# Substitutions in a minibinder against chorismate mutase

The target was chorismate mutase from Hyphomicrobiales.

Target sequence: MTDDRQRVLADCRVEIDAIDAKIVDLLVQRMAVVERVIGIKHAHGLPALIPERVEEVAGNVRSQAEAAGIPPDFAETVWRAMMDWVITYEDQRLNAVPHDGEA

Starting binder sequence: SLSPRLKRLVFRLALEFYRAARRGGALSPEAVRRFSSYNLRLSEAKRRGDDEAFRRIAREALAWGYENYGEALLASR

Structure prediction before any mutation:
């Protein structure tokens, strides 16, 4: 009774797990860029939060999702959650590193 | 002069106002530009060590943020 239906579902789960590994790989690459951005922001005295850029990224991902045939609201939800975490991370990193000459 | 801790608090408050504005659905393109402008001006003043400018911009930014999003921020507490 359960073995064929559970095996078909298990095959989908294997496929999803493989896709998730690829997504994590891309997140690794994205985080590497974030680390470079932190260095640049520190060197130039720029803030972690740049609202115009956040809204630009959200709009870009909605447009890309729509063109690719996946829900724009889904893509925006995922990207805003990721950006919120990254902004908090950047803020903590920038506040933990003193600038030269600060008392 | 302004302490580094006070400067960090100003940036933290700015972040919290932006989050409150976004959660409340009141984040117009003009508001986004105002948030961005204040954050960049504060960061520039901090980079230069210009405490007088930092204090002036911080006062303006926080007054604006409170008048427009203060209730949204307090409701999120």
């Amino acid at each position: 009774m359960t073995d064929d239906r559970q095996r078909v579902l298990a095959d989908c789960r294997v496929e999803i797990d493989a896709i998730d590994a690829k997504i994590v790989d891309l997140l690794v690459q994205r985080m590497a860029v974030v680390e470079r951005v932190i260095g640049i922001k520190h060197a130039h005295g720029l803030p972690a939060l740049i609202p115009e850029r956040v809204e630009e990224v959200a709009g870009n991902v909605r447009s890309q999702a729509e063109a690719a045939g996946i829900p724009p609201d889904f893509a925006e939800t995922v990207w805003r959650a990721m950006m919120d975490w990254v902004i908090t991370y950047e803020d903590q990193r920038l506040n933990a590193v003193p600038h030269d000459g600060e008392a | 002069s302004l302490s580094p801790r006070l400067k960090r608090l100003v940036f933290r408050l700015a972040l919290e106002f932006y989050r409150a504005a976004r959660r409340g659905g009141a984040l117009s393109p003009e508001a986004v530009r105002r948030f961005s402008s204040y954050n960049l001006r504060l960061s520039e003043a901090k980079r230069r060590g210009d405490d007088e400018a930092f204090r002036r911009i911080a006062r303006e930014a926080l007054a604006w943020g409170y008048e427009n999003y203060g209730e949204a921020l307090l409701a999120s507490r």

All structures and outcomes described here were computed, and none was measured at the bench.

## Design 1: L15R

Leu15, in the binder's first helix, rested against the target's Leu49. With L15R, predicted affinity rose, and this became the best design so far. Arg15 kept the Leu49 contact and formed a salt bridge with the target's Asp91, while the binder's Arg12 lost its own bridge to that residue. Arginine probably suited the site because its hydrocarbon stem could cover the leucine while its charged tip reached the carboxylate.

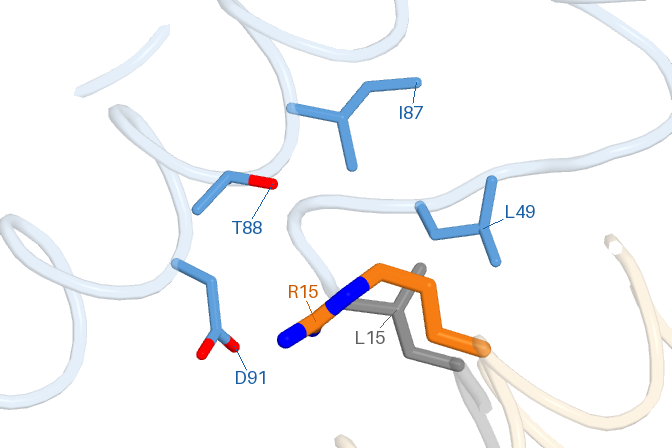
L15R beside the target's Leu49, Ile87, Thr88 and Asp91, with the old side chain in gray, the new one in orange and target residues in blue. Here and below, any dashes link polar atoms that lie close in one sampled model; a bond that most other predictions lack is treated as absent in the text.

## Design 2: Y18F/R33K

The binder's Tyr18, in helix 1, lay against the target's Leu49 and Pro51 and hydrogen-bonded to Glu55. Arg33, in helix 2, touched the target's Glu52. The pair was strongly disfavored by the calculation, which found no reliable binding arrangement. Phenylalanine lacks the hydroxyl that bonded to Glu55, a plausible cause, although a contribution from Lys33 could not be excluded.

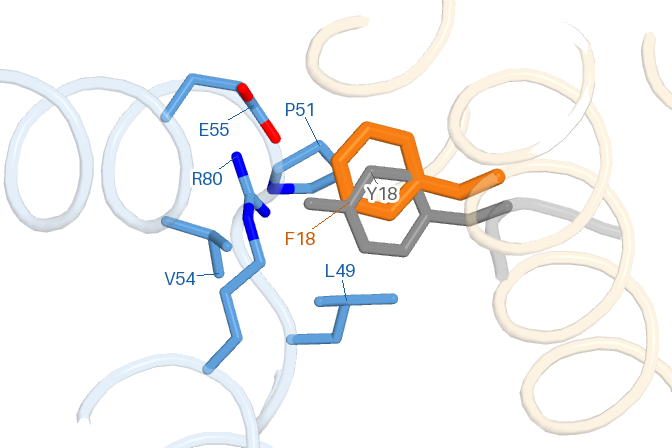
Y18F with the target's Leu49, Pro51, Val54, Glu55 and Arg80.

## Design 3: F35L/L40Y

In the binder's second helix, Phe35 contacted the target's Pro51, and Leu40 its Pro47. The modelled interface improved, and both substitutions were carried forward. Leu35 only grazed Pro51, but Tyr40 spread across the target's Leu46, Pro47 and Ile50, and the binder's Tyr18 gained contact with Val54. Wider coverage of this nonpolar loop may have helped, though neither substitution was tested alone.

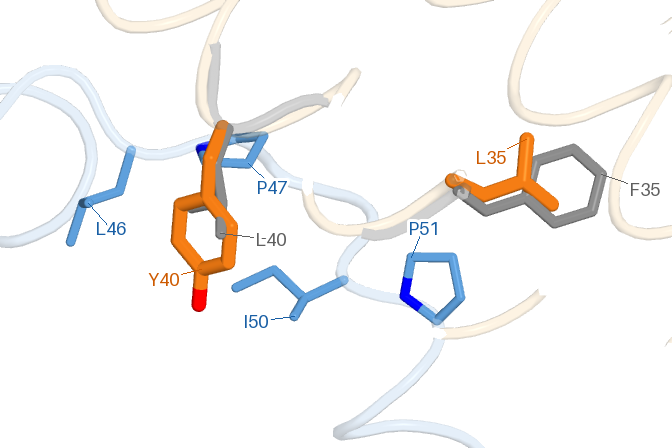
F35L/L40Y with the target's Leu46, Pro47, Ile50 and Pro51.

## Design 4: S43I/E44L

Further along helix 2, the binder's Ser43 hydrogen-bonded to the backbone of the target's Gly45 and Leu46 and sat against Leu46 and Pro47. Its neighbor Glu44 just brushed the target's His44 and Gly45. Predicted affinity fell sharply, and the binder could not be placed with confidence. Isoleucine is bulkier than serine and has no hydroxyl, so it may have fitted the loop poorly, but Leu44 could also have contributed.

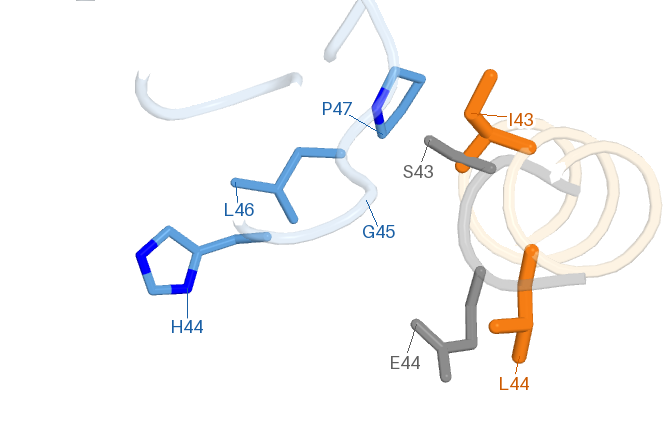
S43I/E44L with the target's His44, Gly45, Leu46 and Pro47.

## Design 5: F11T/R33H

Phe11, in the binder's first helix, leaned on the target's Asn95, while binder Arg33 met Glu52. This variant scored far below the best design so far and yielded no trustworthy complex. Losing an aromatic surface at one site or a positive charge near the glutamate at the other could have been responsible.

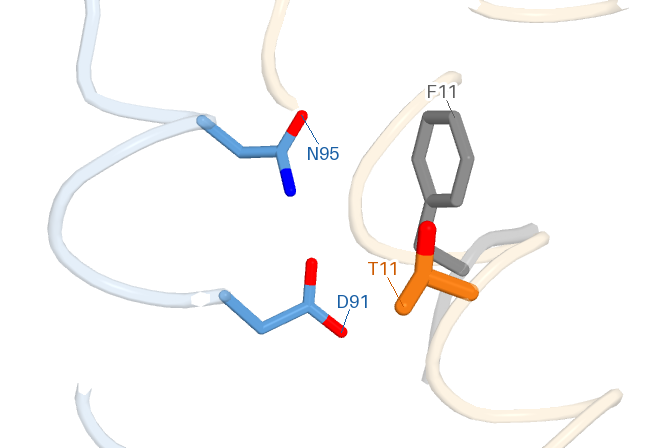
F11T overlaid on the earlier design's pose, with the target's Asp91 and Asn95.

## Design 6: R15T/R33F

The binder's Arg15 lay along the target's Leu49, Ile87, Thr88 and Asp91, forming a salt bridge with the last, and Arg33 touched Glu52. The modelled interface deteriorated greatly. Thr15 retained only Leu49, and Phe33 hardly reached Glu52. A short, neutral threonine cannot bridge to Asp91, which agreed with the lesson of design 1, although the change at position 33 may have added to the loss.

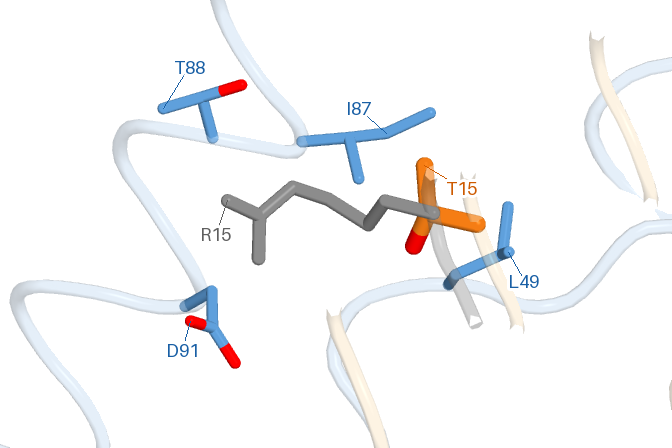
R15T with the target's Leu49, Ile87, Thr88 and Asp91.

## Design 7: R5M/F11P

Near the start of helix 1, the binder's Arg5 had no consistent target contact, whereas Phe11 rested on the target's Asn95. The variant underperformed by a wide margin in silico, with its placement left uncertain. Proline was the likelier cause, since it removes the aromatic ring and lacks the backbone NH that a helix needs, but it was not tested separately.

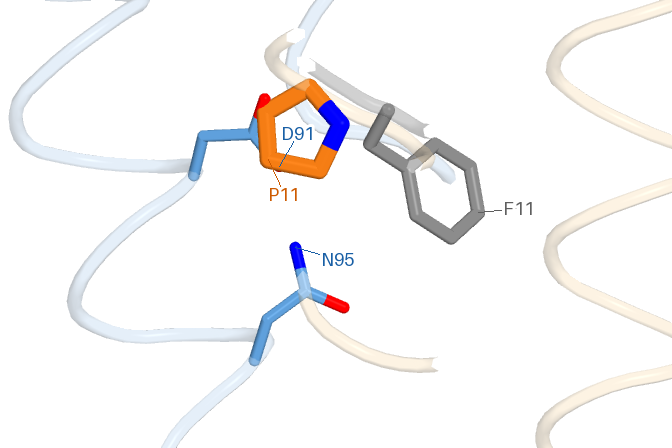
F11P overlaid on the earlier design's pose, with the target's Asp91 and Asn95.

## Design 8: R8L/V32S

In helix 1, the binder's Arg8 touched the target's Asn95 and hydrogen-bonded to its backbone. In helix 2, Val32 nestled against the target's Pro51, Glu52 and Glu55. Predicted affinity dropped steeply, and no dependable complex emerged. Leucine cannot make arginine's side-chain hydrogen bond, and serine offers less nonpolar surface than valine, so either loss might have mattered.

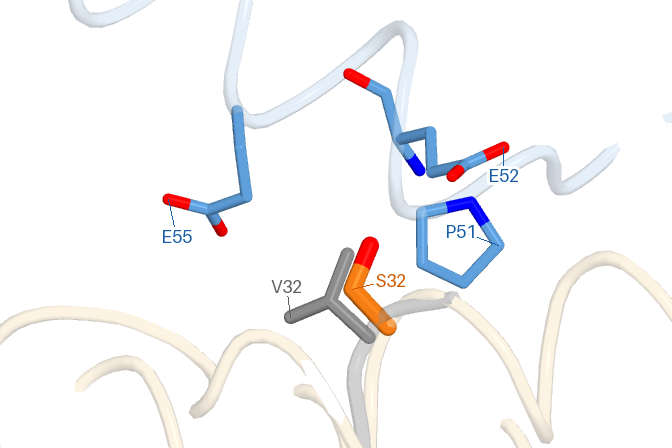
V32S overlaid on the earlier design's pose, with the target's Pro51, Glu52 and Glu55.

## Design 9: S36T/Y40V

The binder's Ser36, in helix 2, touched the target's Glu52 and hydrogen-bonded to its backbone, while Tyr40 covered Leu46, Pro47 and Ile50. The calculation favored this pair, making it the best design so far. Thr36 preserved serine's interactions, Val40 touched only Pro47, and the binder's Arg47 gained a hydrogen bond to the backbone of the target's Ala43.

Tyrosine's broad coverage therefore seemed dispensable. Threonine's added methyl group or a better seating of the helix might have explained the gain, but the two substitutions could not be separated.

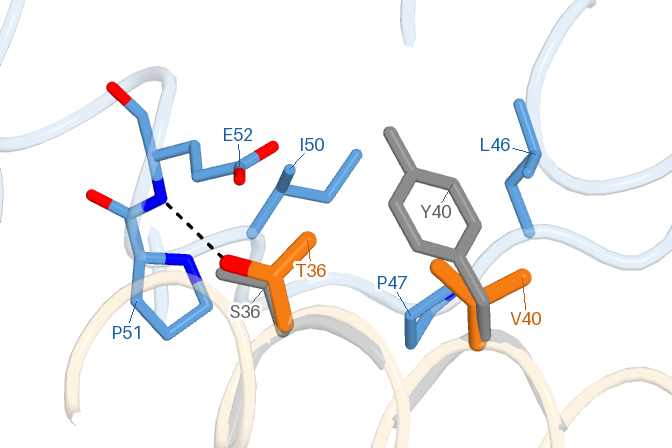
S36T/Y40V with the target's Leu46, Pro47, Ile50, Pro51 and Glu52.

## Design 10: V32S

The binder's Val32, still against the target's Pro51, Glu52 and Glu55, was now changed on its own. The result scored below the best design so far. Ser32 kept only the Glu52 contact, suggesting that valine's methyl groups had usefully filled the space beside the proline ring and the glutamate stems.

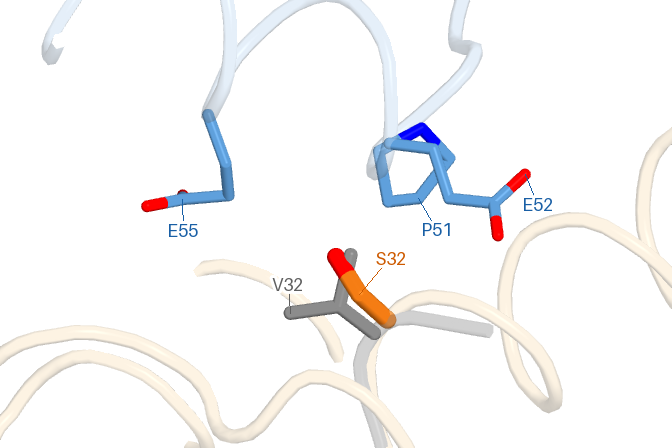
V32S with the target's Pro51, Glu52 and Glu55.

## Design 11: L35E

Leu35, in the binder's second helix, sat against the target's Pro51. L35E caused a large fall in predicted affinity and left the binding arrangement unresolved. Both phenylalanine and leucine had been accommodated here, so the likely problem was a charge with no partner on a nonpolar surface.

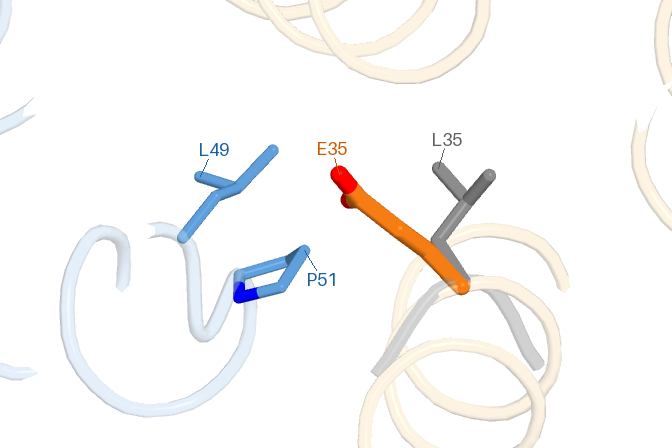
L35E overlaid on the earlier design's pose, with the target's Leu49 and Pro51.

## Design 12: R22D

In helix 1, the binder's Arg22 lay against the target's Arg80, bringing like charges close together. The calculation strongly disfavored R22D and gave no credible placement. Although reversing the charge might have relieved that repulsion, the target's Glu55, Glu76 and Asp84 were also in the vicinity. A short, negative side chain probably suited this largely acidic neighborhood much less than a long, positive one.

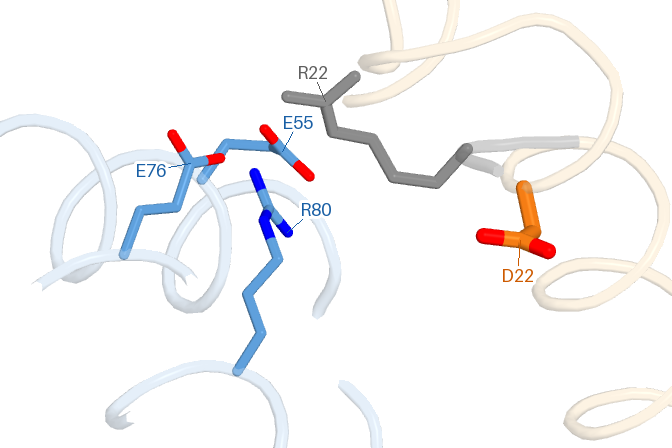
R22D overlaid on the earlier design's pose, with the target's Glu55, Glu76 and Arg80.

## Design 13: R19Y/K46Y

The binder's Arg19, in helix 1, contacted the target's Asp84, and Lys46, in helix 2, hydrogen-bonded to Asn95. Predicted affinity was essentially unchanged, and the pair was not kept. Tyr19 still met Asp84, while Tyr46 only skimmed the target's His99.

Elsewhere, binder Leu27 gained contact with the target's Glu55, but binder Arg15 lost Ile87, Arg33 lost Glu52, and Asn39 lost its hydrogen bond to the Leu49 backbone. The contacts did not clearly explain why these losses were tolerated.

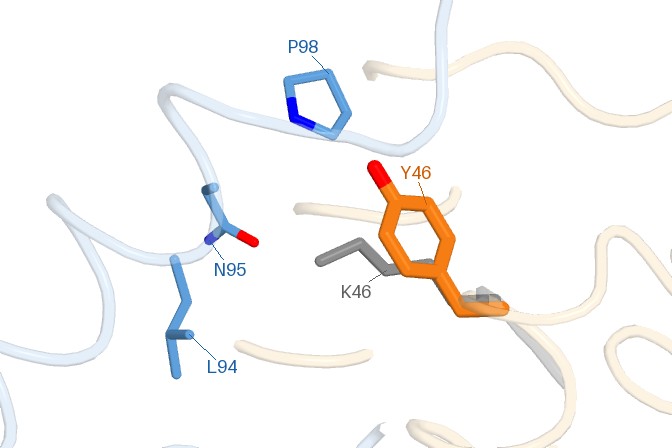
K46Y with the target's Leu94, Asn95 and Pro98.

## Design 14: N39L

Midway along helix 2, the binder's Asn39 touched the target's Pro47 and hydrogen-bonded to the backbone of Leu49. N39L outperformed the best design so far in silico and took its place. Leu39 gave up the hydrogen bond but fitted against Pro47, Leu49 and Pro51. Burying this hydrophobic patch with a side chain of similar size was apparently worth more than the polar interaction.

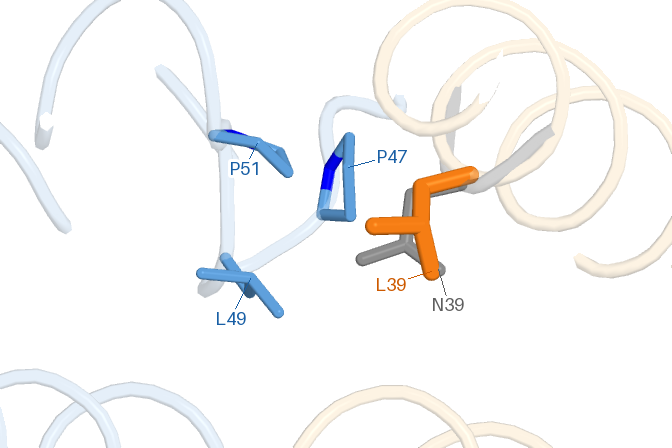
N39L with the target's Pro47, Leu49 and Pro51.

## Design 15: R33K/S43F

The binder's Arg33 touched the target's Glu52, and Ser43 hydrogen-bonded to the Gly45 backbone beside Leu46 and Pro47. The modelled interface deteriorated markedly. Lys33 maintained its contact, and Phe43 lay against the same loop residues without the hydrogen bond.

Binder Arg15 also lost close contact with the target's Asp91, Arg19 its salt bridge with Asp84, and Arg47 its contact with His44. The bulky ring may have shifted the binder, though Lys33 was not ruled out.

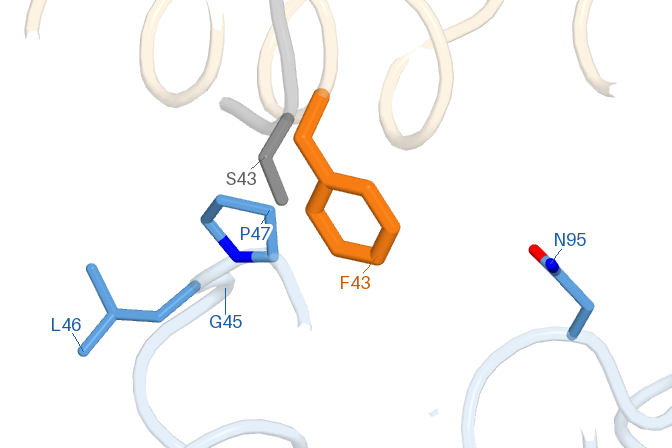
S43F with the target's Gly45, Leu46, Pro47 and Asn95.

## Design 16: S43A/R47E

Binder Ser43 bonded to the target's Gly45 backbone. One helical turn later, Arg47 hydrogen-bonded to the backbone of the target's Ala43 and rested against His44 and Gly45. The pair scored far lower, without a convincing bound structure. Both substitutions removed side-chain hydrogen-bond donors, which may have left the target's backbone carbonyls unpartnered. Alanine is small, so bulk at position 43 was an unlikely cause here.

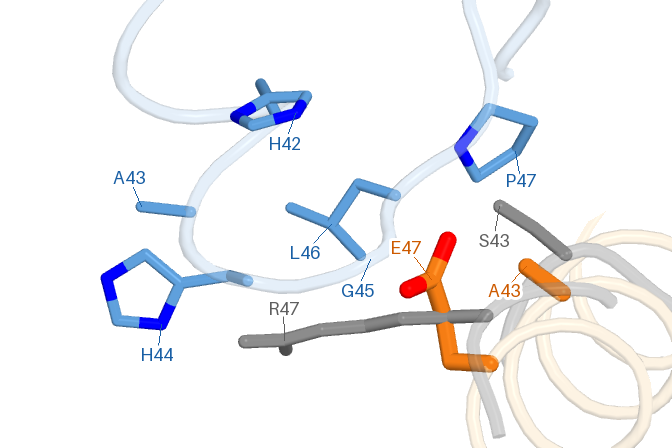
S43A/R47E overlaid on the earlier design's pose, with the target's His42, Ala43, His44, Gly45, Leu46 and Pro47.

## Design 17: Y18R/T36R

The binder's Tyr18 covered the target's Leu49, Pro51 and Val54 and hydrogen-bonded to Glu55. Thr36 touched the target's Pro51 and Glu52, bonding to the latter's backbone. Predicted affinity fell heavily, and the binder's position became uncertain. Despite the nearby glutamates, arginines probably could not reproduce the fit of a flat ring and a compact hydroxyl-bearing side chain. Their individual effects remained unknown.

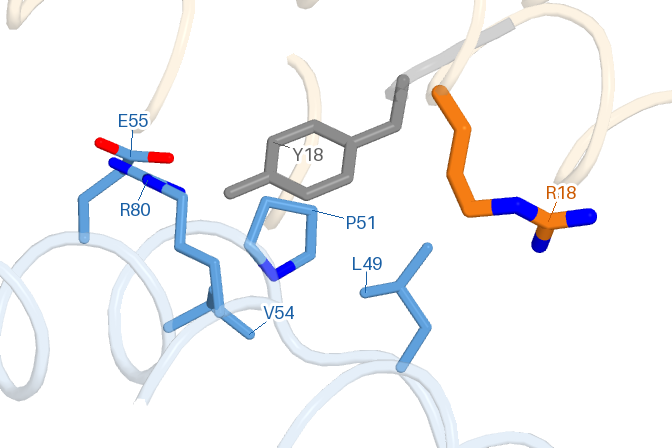
Y18R overlaid on the earlier design's pose, with the target's Leu49, Pro51, Val54, Glu55 and Arg80.

## Design 18: V40L

The binder's Val40 sat against the target's Pro47. V40L scored about level with the best design so far, and valine was retained. Leu40 made the same contact, while binder Arg47 lost its hydrogen bond to the target's Ala43 backbone. This suggested that either aliphatic residue would serve and that this bond was not essential.

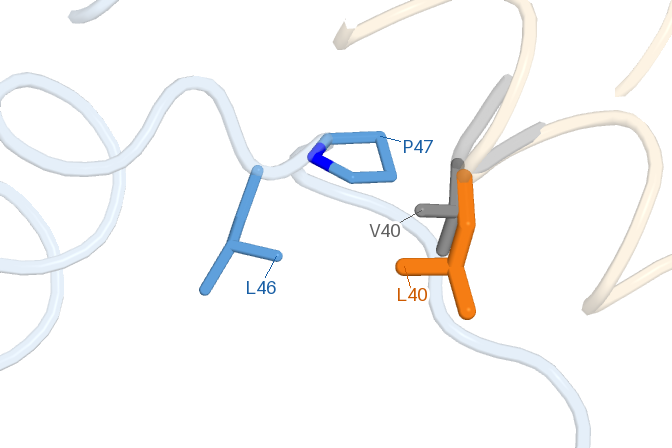
V40L with the target's Leu46 and Pro47.

## What the predictions favor against this target

Design 14 was the best overall, differing from the start by L15R/F35L/S36T/N39L/L40V. It scored far above the starting binder, and its interface was predicted with confidence.

Final binder sequence: SLSPRLKRLVFRLAREFYRAARRGGALSPEAVRRLTSYLVRLSEAKRRGDDEAFRRIAREALAWGYENYGEALLASR

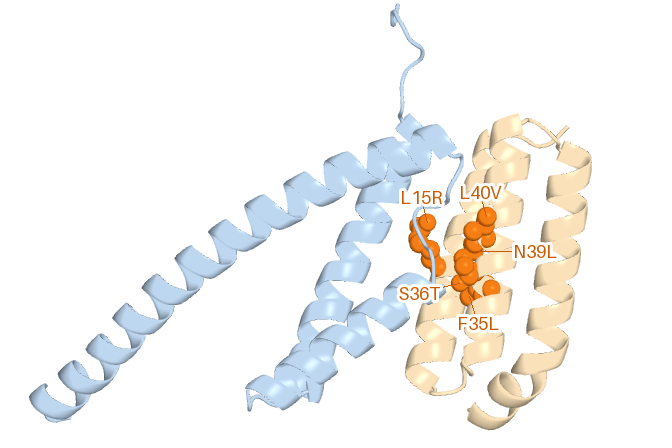
The final complex, with the target in pale blue, the binder in pale orange and side chains that differ from the start as orange spheres.

The predictions favored nonpolar cover for the target's Pro47, Leu49 and Pro51. Single substitutions supported leucine over asparagine at binder position 39, valine over serine at 32 and leucine over glutamate at 35. Position 40 accepted valine or leucine.

They also favored long, positive side chains facing the target's acidic residues. Binder Arg15 paired with Asp91, and Arg22 bridged to Glu55 and Glu76 in the final model despite its proximity to Arg80. Arg19 paired with Asp84 but appeared more replaceable, as did Lys46 beside the target's Asn95.

Hydroxyl groups completed the modelled interface: binder Tyr18 bonded to the target's Glu55, Thr36 to the Glu52 backbone and Ser43 to the Gly45 backbone. Every variant replacing Tyr18 or Ser43 scored far lower, as did those replacing Arg8, Phe11, Arg33 or Arg47. All carried a second substitution, so the case for keeping each of these residues was suggestive only.

The predictions argued most directly against acidic residues at binder positions 22 and 35 and against serine at 32. More tentatively, they disfavored proline within helix 1, a short side chain at 15 and any loss of the small hydrogen-bond donor at 43.